# Nanobody recognition of a fungal GSKIP domain-containing protein

The target is a GSKIP domain-containing protein from Smittium megazygosporum, possibly a single domain of it.

Target sequence: MQDLNEELENSLKDHSYGILGYRILQSDKESSPRAYVDLLEGVTLLLQISIRGYNTVEIESNGTDNAATGKIKVGSTYESLTALLRQNSGGFREKMYTELYSALEKVKNE

Starting nanobody (VHH) sequence: QVQLQESGGGLVQAGGSLRLSCAASAATFTVLLMGWYRQAPGKERAAAAAASEFGTTYAADSVKGRFTISRDNAKNTVYLQMNSLKPEDTAVYYCAAFVDSDLRKLYWGQGTQVTVSS

Predicted complex (target, then binder):
């Protein structure tokens, strides 16, 4: 099994198309890995991965009252980073569906 | 695991209509995008139409205006209404879906034959 640090980094790279950026925090090997994730809405999440999945530990607003901030669920665990971001970021959802529609047109005979 | 079950294929005269259905079983995952690919004899499999969980749709230029896709999220089922069918629409039609576990993996049904006779 990959360790959770590698899983977090790989997952964040795979989702970079739909976020402004991320910073992976240094953690000891006994702690669940964490990262700051900057959403397109101008909100920053403190994200954590564990054996149970992905959850948001904390939310930082960049000084903007944003309806997206009120819709973000702290503490809920999602089976995938996709599920977490899709549920918590409208901007991510838009980018995700753009990627999916593009992938539809590129599928070849397998 | 995700399983897709198609139905509704068959033989129809040119100008006729058929309605395809595809039901997805995806106990732990959300089905993000469901749709239909088709593969005509001697051709590569190509997307025909798709619908997102929000109801936004895609249709290939070759079928726009003739095929209508709709989706019932409560049943995880997508429908393809095919009108004004042409012999060129003859193909195996495959239901396909992306789910939220891995956006790079497309799940496929077994396919249903649509044959349009002139």
């Amino acid at each position: 099994m990959q360790d959770l640090n590698e899983e977090l980094e790989n997952s964040l790279k795979d989702h970079s198309y739909g976020i402004l950026g991320y910073r992976i925090l240094q953690s000891d090997k006994e702690s669940s890995p964490r990262a700051y994730v900057d959403l397109l809405e101008g909100v920053t999440l403190l994200l954590q991965i564990s054996i149970r999945g992905y959850n948001t530990v904390e939310i930082e607003s960049n000084g903007t009252d944003n309806a997206a901030t009120g819709k973000i669920k702290v503490g809920s665990t999602y089976e995938s980073l996709t599920a977490l971001l899709r549920q918590n970021s409208g901007g991510f959802r838009e980018k995700m569906y753009t990627e999916l529609y593009s992938a539809l047109e590129k599928v070849k005979n397998e | 695991q995700v399983q897709l079950q198609e139905s509704g294929g068959g033989l129809v005269q040119a100008g006729g209509s058929l309605r395809l259905s595809c039901a997805a079983s995806a106990a732990t995952f959300t089905v993000l995008l469901m749709g239909w690919y088709r593969q005509a004899p001697g051709k590569e499999r190509a997307a025909a139409a798709a619908a997102s969980e929000f109801g936004t749709t895609y249709a290939a230029d070759s079928v726009k205006g003739r095929f209508t896709i709709s989706r019932d999220n409560a049943k995880n089922t997508v429908y393809l209404q095919m009108n004004s069918l042409k012999p060129e629409d003859t193909a195996v039609y495959y239901c396909a879906a992306f789910v939220d576990s891995d956006l790079r993996k497309l799940y496929w049904g077994q396919g249903t034959q649509v044959t349009v006779s002139s």

The site is mostly helical. Target Met96, Tyr97, Leu100, Tyr101, Leu104 and Val107 form a hydrophobic stripe, with the charged Arg86 and Lys108 nearby. Numbering runs sequentially along each chain and follows no antibody scheme. All structures and effects come from computational prediction, not from measurement.

## 1. E53K

E53K is predicted to be deleterious, so the starting design remains the parent sequence, the best so far on which each variant is built. Binder Glu53, in CDR2, forms a salt bridge with target Arg86 and a hydrogen bond to target Tyr97. The variant has no reliable pose, plausibly because lysine sets one positive charge against another.

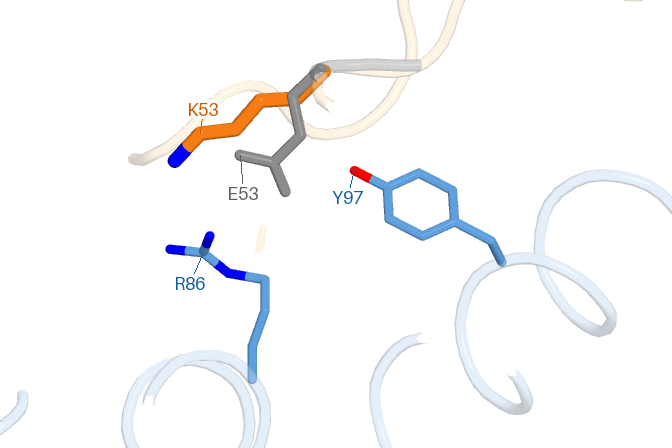
E53K laid onto the parent's pose, with the old side chain gray, the new one orange, and target Arg86 and Tyr97 blue. Here and below, any dashes link polar atoms that lie close in one sampled model; the text counts only contacts that most of the models share.

## 2. E53F + D100E

E53F + D100E underperforms in silico and is dropped. In the parent sequence, binder Glu53 and CDR3 Asp100 both pair with target Arg86. One acid becomes aromatic and the other lengthens, but the resulting pose is uncertain and neither edit can be blamed alone.

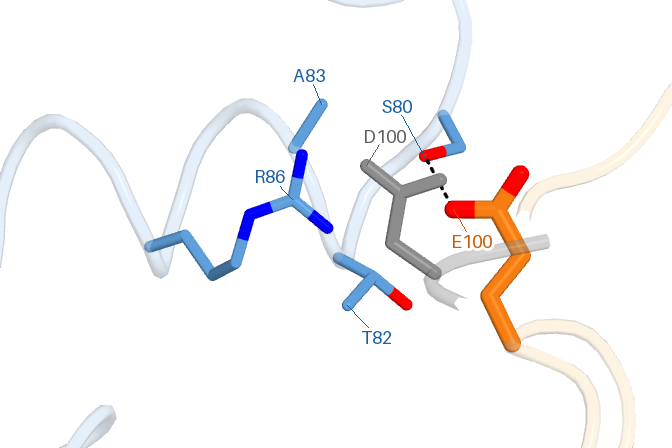
D100E beside target Ser80, Thr82, Ala83 and Arg86.

## 3. F54Q

F54Q is expected to help and is carried forward. Glutamine at this CDR2 position lies against target Arg93 and Tyr97, as phenylalanine did. Elsewhere, binder Phe98 gains contact with target Ala103, while binder Tyr58 loses its hydrogen bond to target Glu105. A polar amide may suit the charged edge of the site better than a ring.

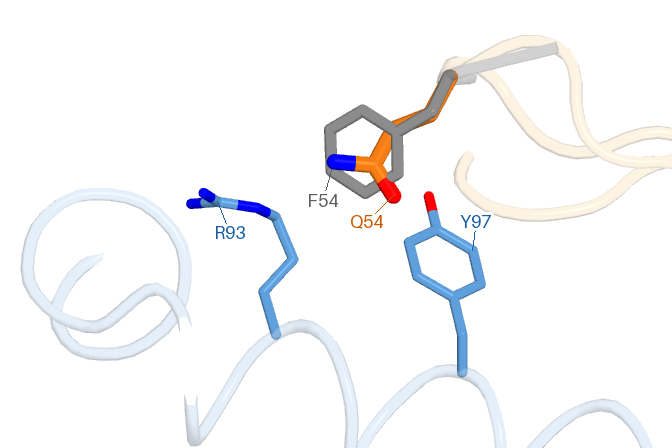
F54Q with target Arg93 and Tyr97.

## 4. L106I

L106I outperforms the parent sequence in silico and is kept. The CDR3 leucine rests on target Val107, whereas isoleucine only grazes Val107 and Leu104. In the binder framework, Tyr37 gains a hydrogen bond to the target Val107 backbone, and Ala47 meets target Tyr101 and Leu104. Binder Thr28 and Thr30 lose their bonds to target Glu79 and Arg86. The benefit may therefore be indirect, through closer seating of the framework.

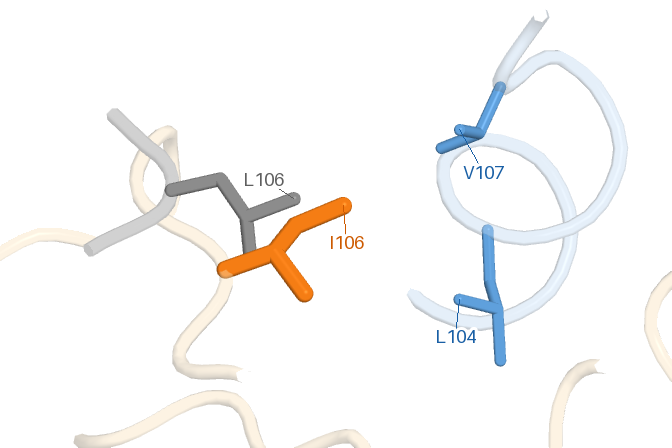
L106I near target Leu104 and Val107.

## 5. S52G + F98N

S52G + F98N is predicted to be strongly deleterious and is discarded. In CDR2, glycine trades serine's contact with target Tyr97 for a backbone hydrogen bond to target Tyr101. In CDR3, phenylalanine spans target Leu100, Ala103 and Leu104, but asparagine reaches only Leu100. Lost hydrophobic cover is a plausible cause, although the two edits cannot be separated.

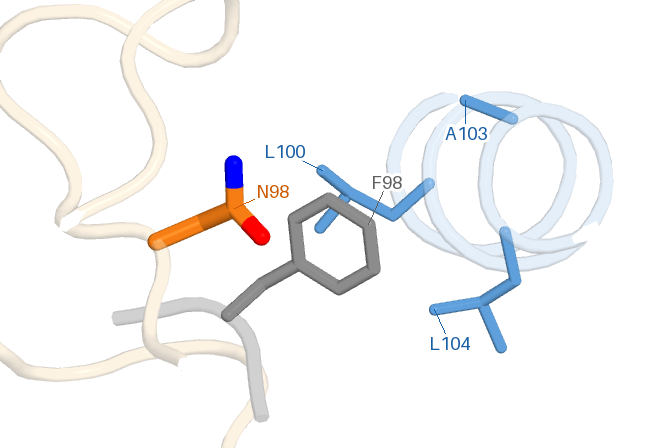
F98N with target Leu100, Ala103 and Leu104.

## 6. Y58S

Y58S is expected to hurt badly, and the parent sequence stands. By this stage, CDR2 Tyr58 lies across target Tyr97, Thr98 and Tyr101 and hydrogen-bonds to Thr98. Serine keeps a hydroxyl but is probably too short to cover that surface, and no dependable pose emerges.

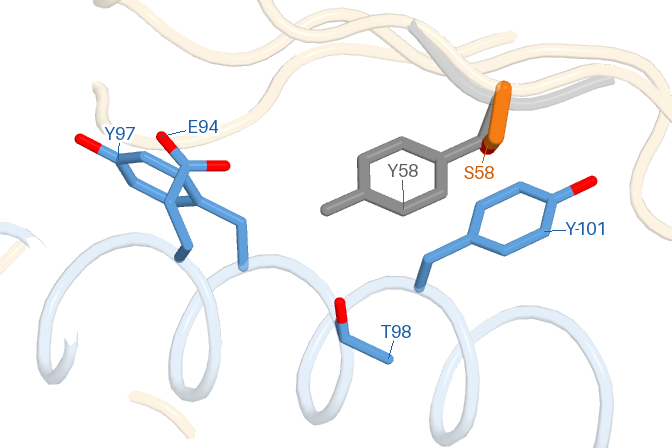
Y58S laid onto the parent's pose, near target Glu94, Tyr97, Thr98 and Tyr101.

## 7. Y58K

Y58K underperforms by a wide margin in silico and is not kept. Of the tyrosine's target partners, lysine retains only Tyr101. Binder Thr30 recovers its bond to target Arg86, but the framework contacts gained with L106I disappear. A flexible, charged chain seems a poor substitute for a flat ring.

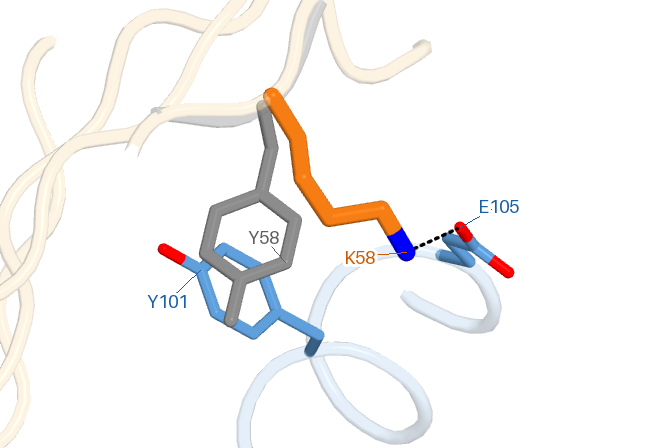
Y58K with target Tyr101 and Glu105, the parent binder laid onto the new pose.

## 8. L103Y

L103Y is predicted to be neutral, so leucine stays. This CDR3 leucine touches target Met96. Tyrosine also reaches target Thr82 and Leu100 and hydrogen-bonds to target Asp14, which gains a salt bridge with binder Arg104. Binder Phe98 loses target Ala103. The contacts do not explain why the richer network brings no gain.

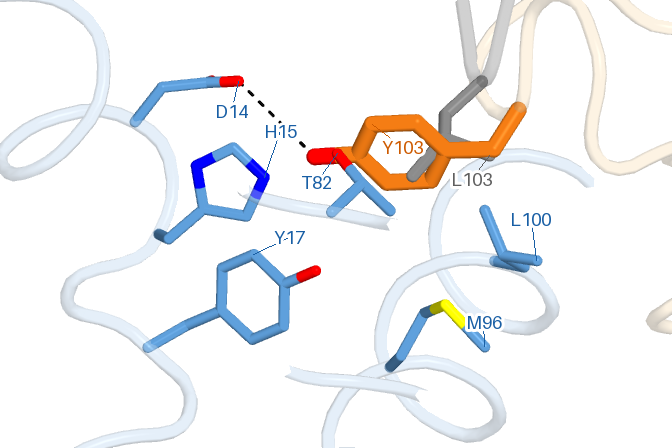
L103Y among target Asp14, His15, Tyr17, Thr82, Met96 and Leu100.

## 9. L32F + Y58H

A large deleterious effect is predicted for L32F + Y58H, which is set aside. CDR1 Leu32 normally nestles against target Arg86, Met96 and Leu100. Phenylalanine may crowd that space, while histidine offers the helix a smaller, more polar ring than binder Tyr58. The pose is unresolved, and either edit could be responsible.

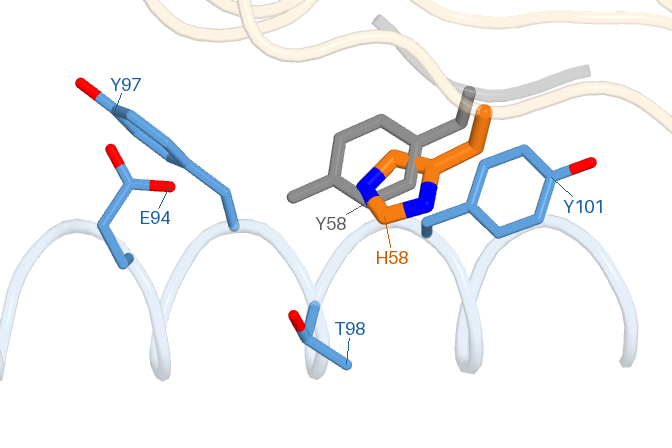
Y58H beside target Glu94, Tyr97, Thr98 and Tyr101.

## 10. S52Y

S52Y is expected to hurt substantially and is rejected. Tyrosine keeps the serine's contact with target Tyr97 and adds target Leu100, but the binder shifts. Despite some new contacts, its Leu33 and Ala47 leave target Tyr101, and its Tyr37 loses the bond to target Val107. The added bulk appears to unseat the surrounding interface.

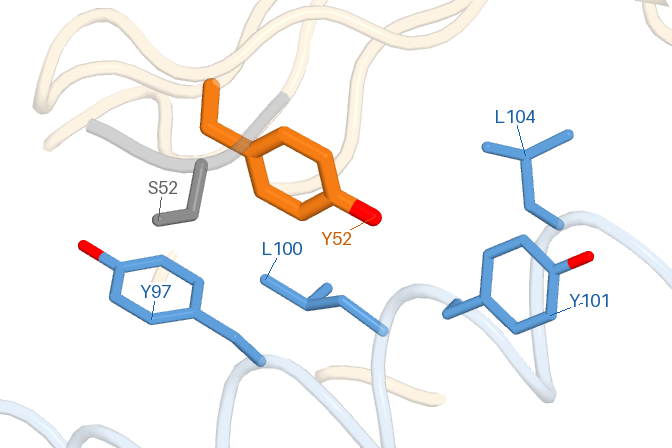
S52Y with target Tyr97, Leu100, Tyr101 and Leu104.

## 11. F98Y

In silico, F98Y greatly underperforms this parent sequence and is not adopted. Binder Phe98 covers target Leu100, Ala103 and Leu104. The edit adds only a hydroxyl, yet the variant cannot be placed with confidence, so its contacts offer no explanation.

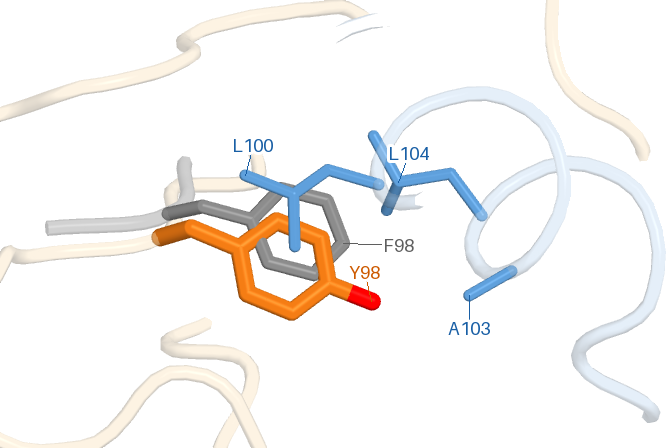
F98Y beside target Leu100, Ala103 and Leu104.

## 12. A50L

A50L is predicted to be highly deleterious, and alanine is retained. The methyl group of CDR2 Ala50 sits against target Tyr101. Leucine yields no trustworthy pose, which suggests too little room for a larger side chain, even a hydrophobic one.

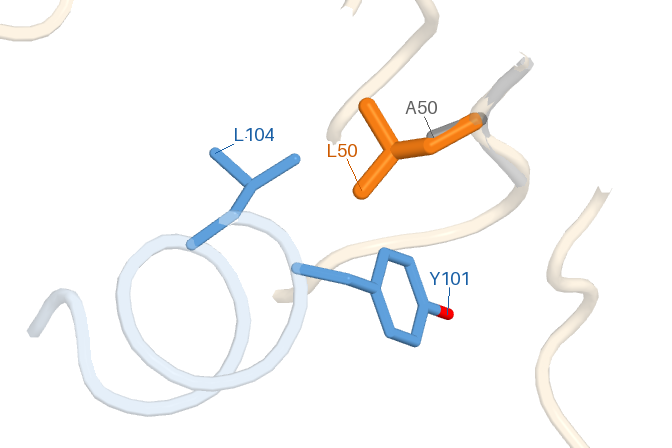
A50L laid onto the parent's pose, with target Tyr101 and Leu104.

## 13. Y58F + D100L

Y58F + D100L is predicted to be beneficial and becomes the parent sequence. Binder Phe58 gives up the hydrogen bonds to target Thr98 but still covers Tyr97, Thr98 and Tyr101. Binder Asp100, by now only brushing target Arg86, becomes a leucine that settles against target Thr82 and Ala83. Binder Gln54 also regains contact with target Arg93. Exchanging an underused charge for nonpolar contact may help, though this variant alone cannot apportion the gain.

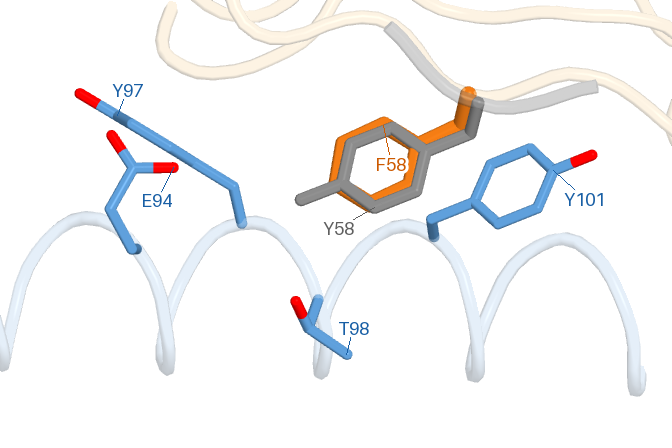
Y58F with target Glu94, Tyr97, Thr98 and Tyr101.

## 14. E53I + F58W

E53I + F58W is expected to hurt severely and is dropped. Isoleucine cannot reproduce the glutamate's bonds to target Arg86 and Tyr97, and tryptophan may be too large for the phenylalanine's place on the helix. With two edits and no credible pose, both explanations remain tentative.

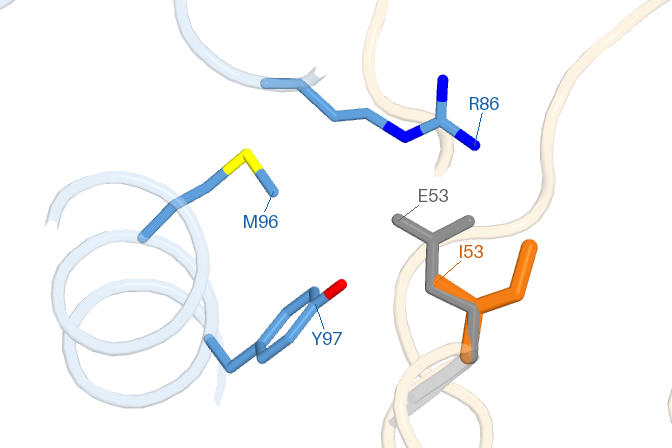
E53I laid onto the parent's pose, near target Arg86, Met96 and Tyr97.

## 15. F98Y

On the current parent sequence, F98Y is predicted to be neutral, and phenylalanine stays. Tyrosine hydrogen-bonds to the backbone of target Leu100 and Leu104 but gives up packing against Ala103 and Leu104, while binder Leu32 loses target Arg86. These changes may cancel. The same edit is strongly deleterious in variant 11, so its predicted effect appears to depend on the surrounding sequence.

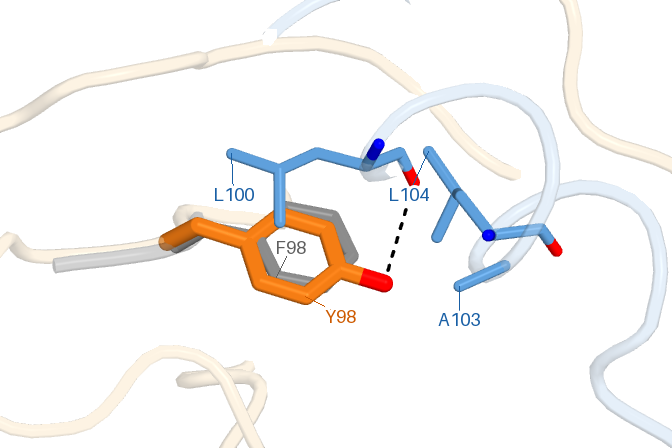
F98Y with target Leu100, Ala103 and Leu104.

## 16. L33I

L33I underperforms sharply in silico and is discarded. CDR1 Leu33 contacts target Leu100 and Tyr101 in the middle of the stripe. Isoleucine has the same size but branches nearer the backbone, and the lack of a reliable pose suggests that shape matters here.

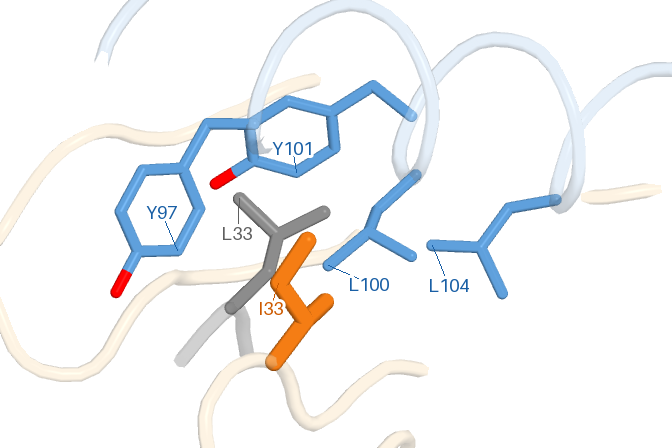
L33I among target Tyr97, Leu100, Tyr101 and Leu104.

## 17. F58Y

The reversion F58Y is predicted to be neutral, leaving the parent sequence unchanged. Tyrosine covers the same target residues as phenylalanine and restores the hydrogen bonds to target Thr98. The ring therefore seems to matter more than the hydroxyl, which points to D100L as the source of the gain in variant 13.

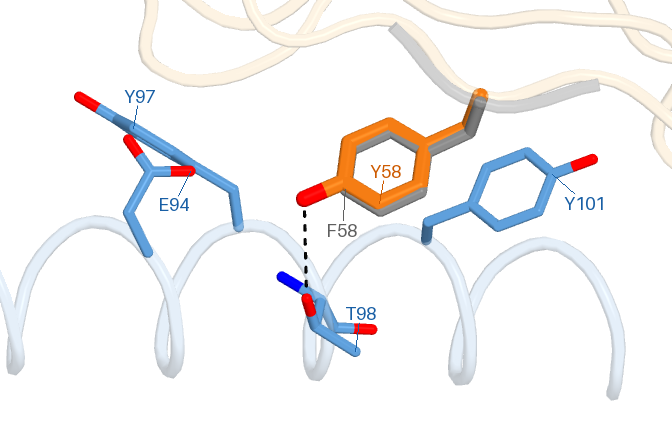
F58Y beside target Glu94, Tyr97, Thr98 and Tyr101.

## 18. L33Q

L33Q is expected to hurt greatly and is not kept. A polar amide replaces the leucine facing target Leu100 and Tyr101, and the pose becomes uncertain. Together with L33I, this suggests that the position needs both leucine's shape and its nonpolar character.

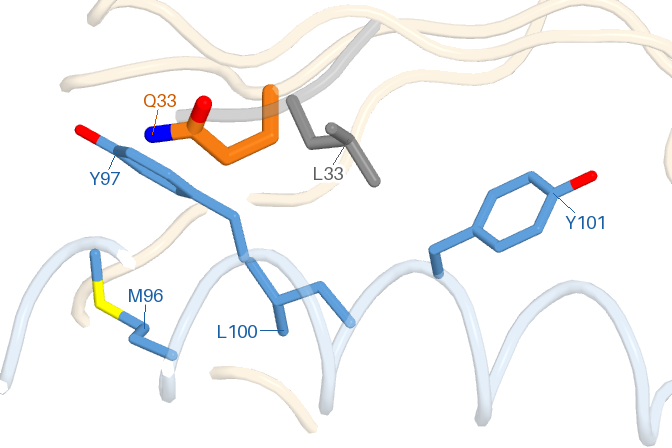
L33Q laid onto the parent's pose, with target Met96, Tyr97, Leu100 and Tyr101.

## The final design and what the target favors

The best design carries F54Q + Y58F + D100L + L106I. It far outperforms the starting design in silico, and its interface is predicted with confidence.

Final sequence: QVQLQESGGGLVQAGGSLRLSCAASAATFTVLLMGWYRQAPGKERAAAAAASEQGTTFAADSVKGRFTISRDNAKNTVYLQMNSLKPEDTAVYYCAAFVLSDLRKIYWGQGTQVTVSS

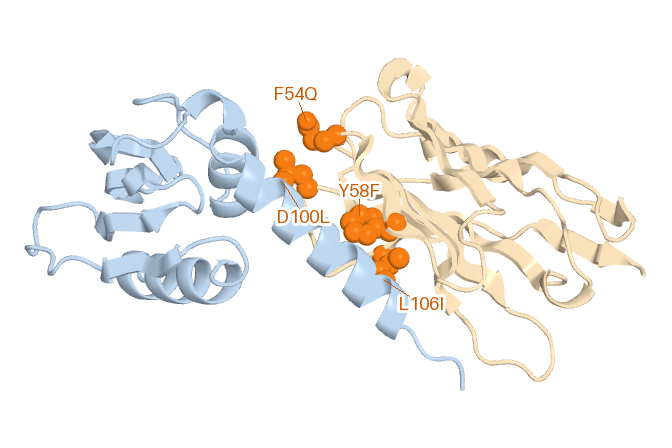
The final complex, with the target pale blue, the binder pale orange, and side chains that differ from the start as orange spheres.

The predictions favor close nonpolar cover of the target stripe from Met96 to Val107. On the binder, this comes from Leu32, Leu33, Phe98, Leu103 and a phenylalanine or tyrosine at 58, supported by framework Tyr37, Ala47 and Trp108. Binder Glu53 and Glu44 supply acidic partners for target Arg86 and Lys108. Around this core, the favored binder residues are a polar glutamine at 54, isoleucine at 106, and leucine at 100 facing target Thr82 and Ala83.

The predictions disfavor bulk at binder positions 50 and 52, charge reversal at 53, loss of the ring at 58, and altered branching or added polarity at 33. Extra hydrogen bonds from tyrosine at 58, 98 or 103 bring no computed advantage, so preserving the fit along the helix takes priority over adding polar contacts.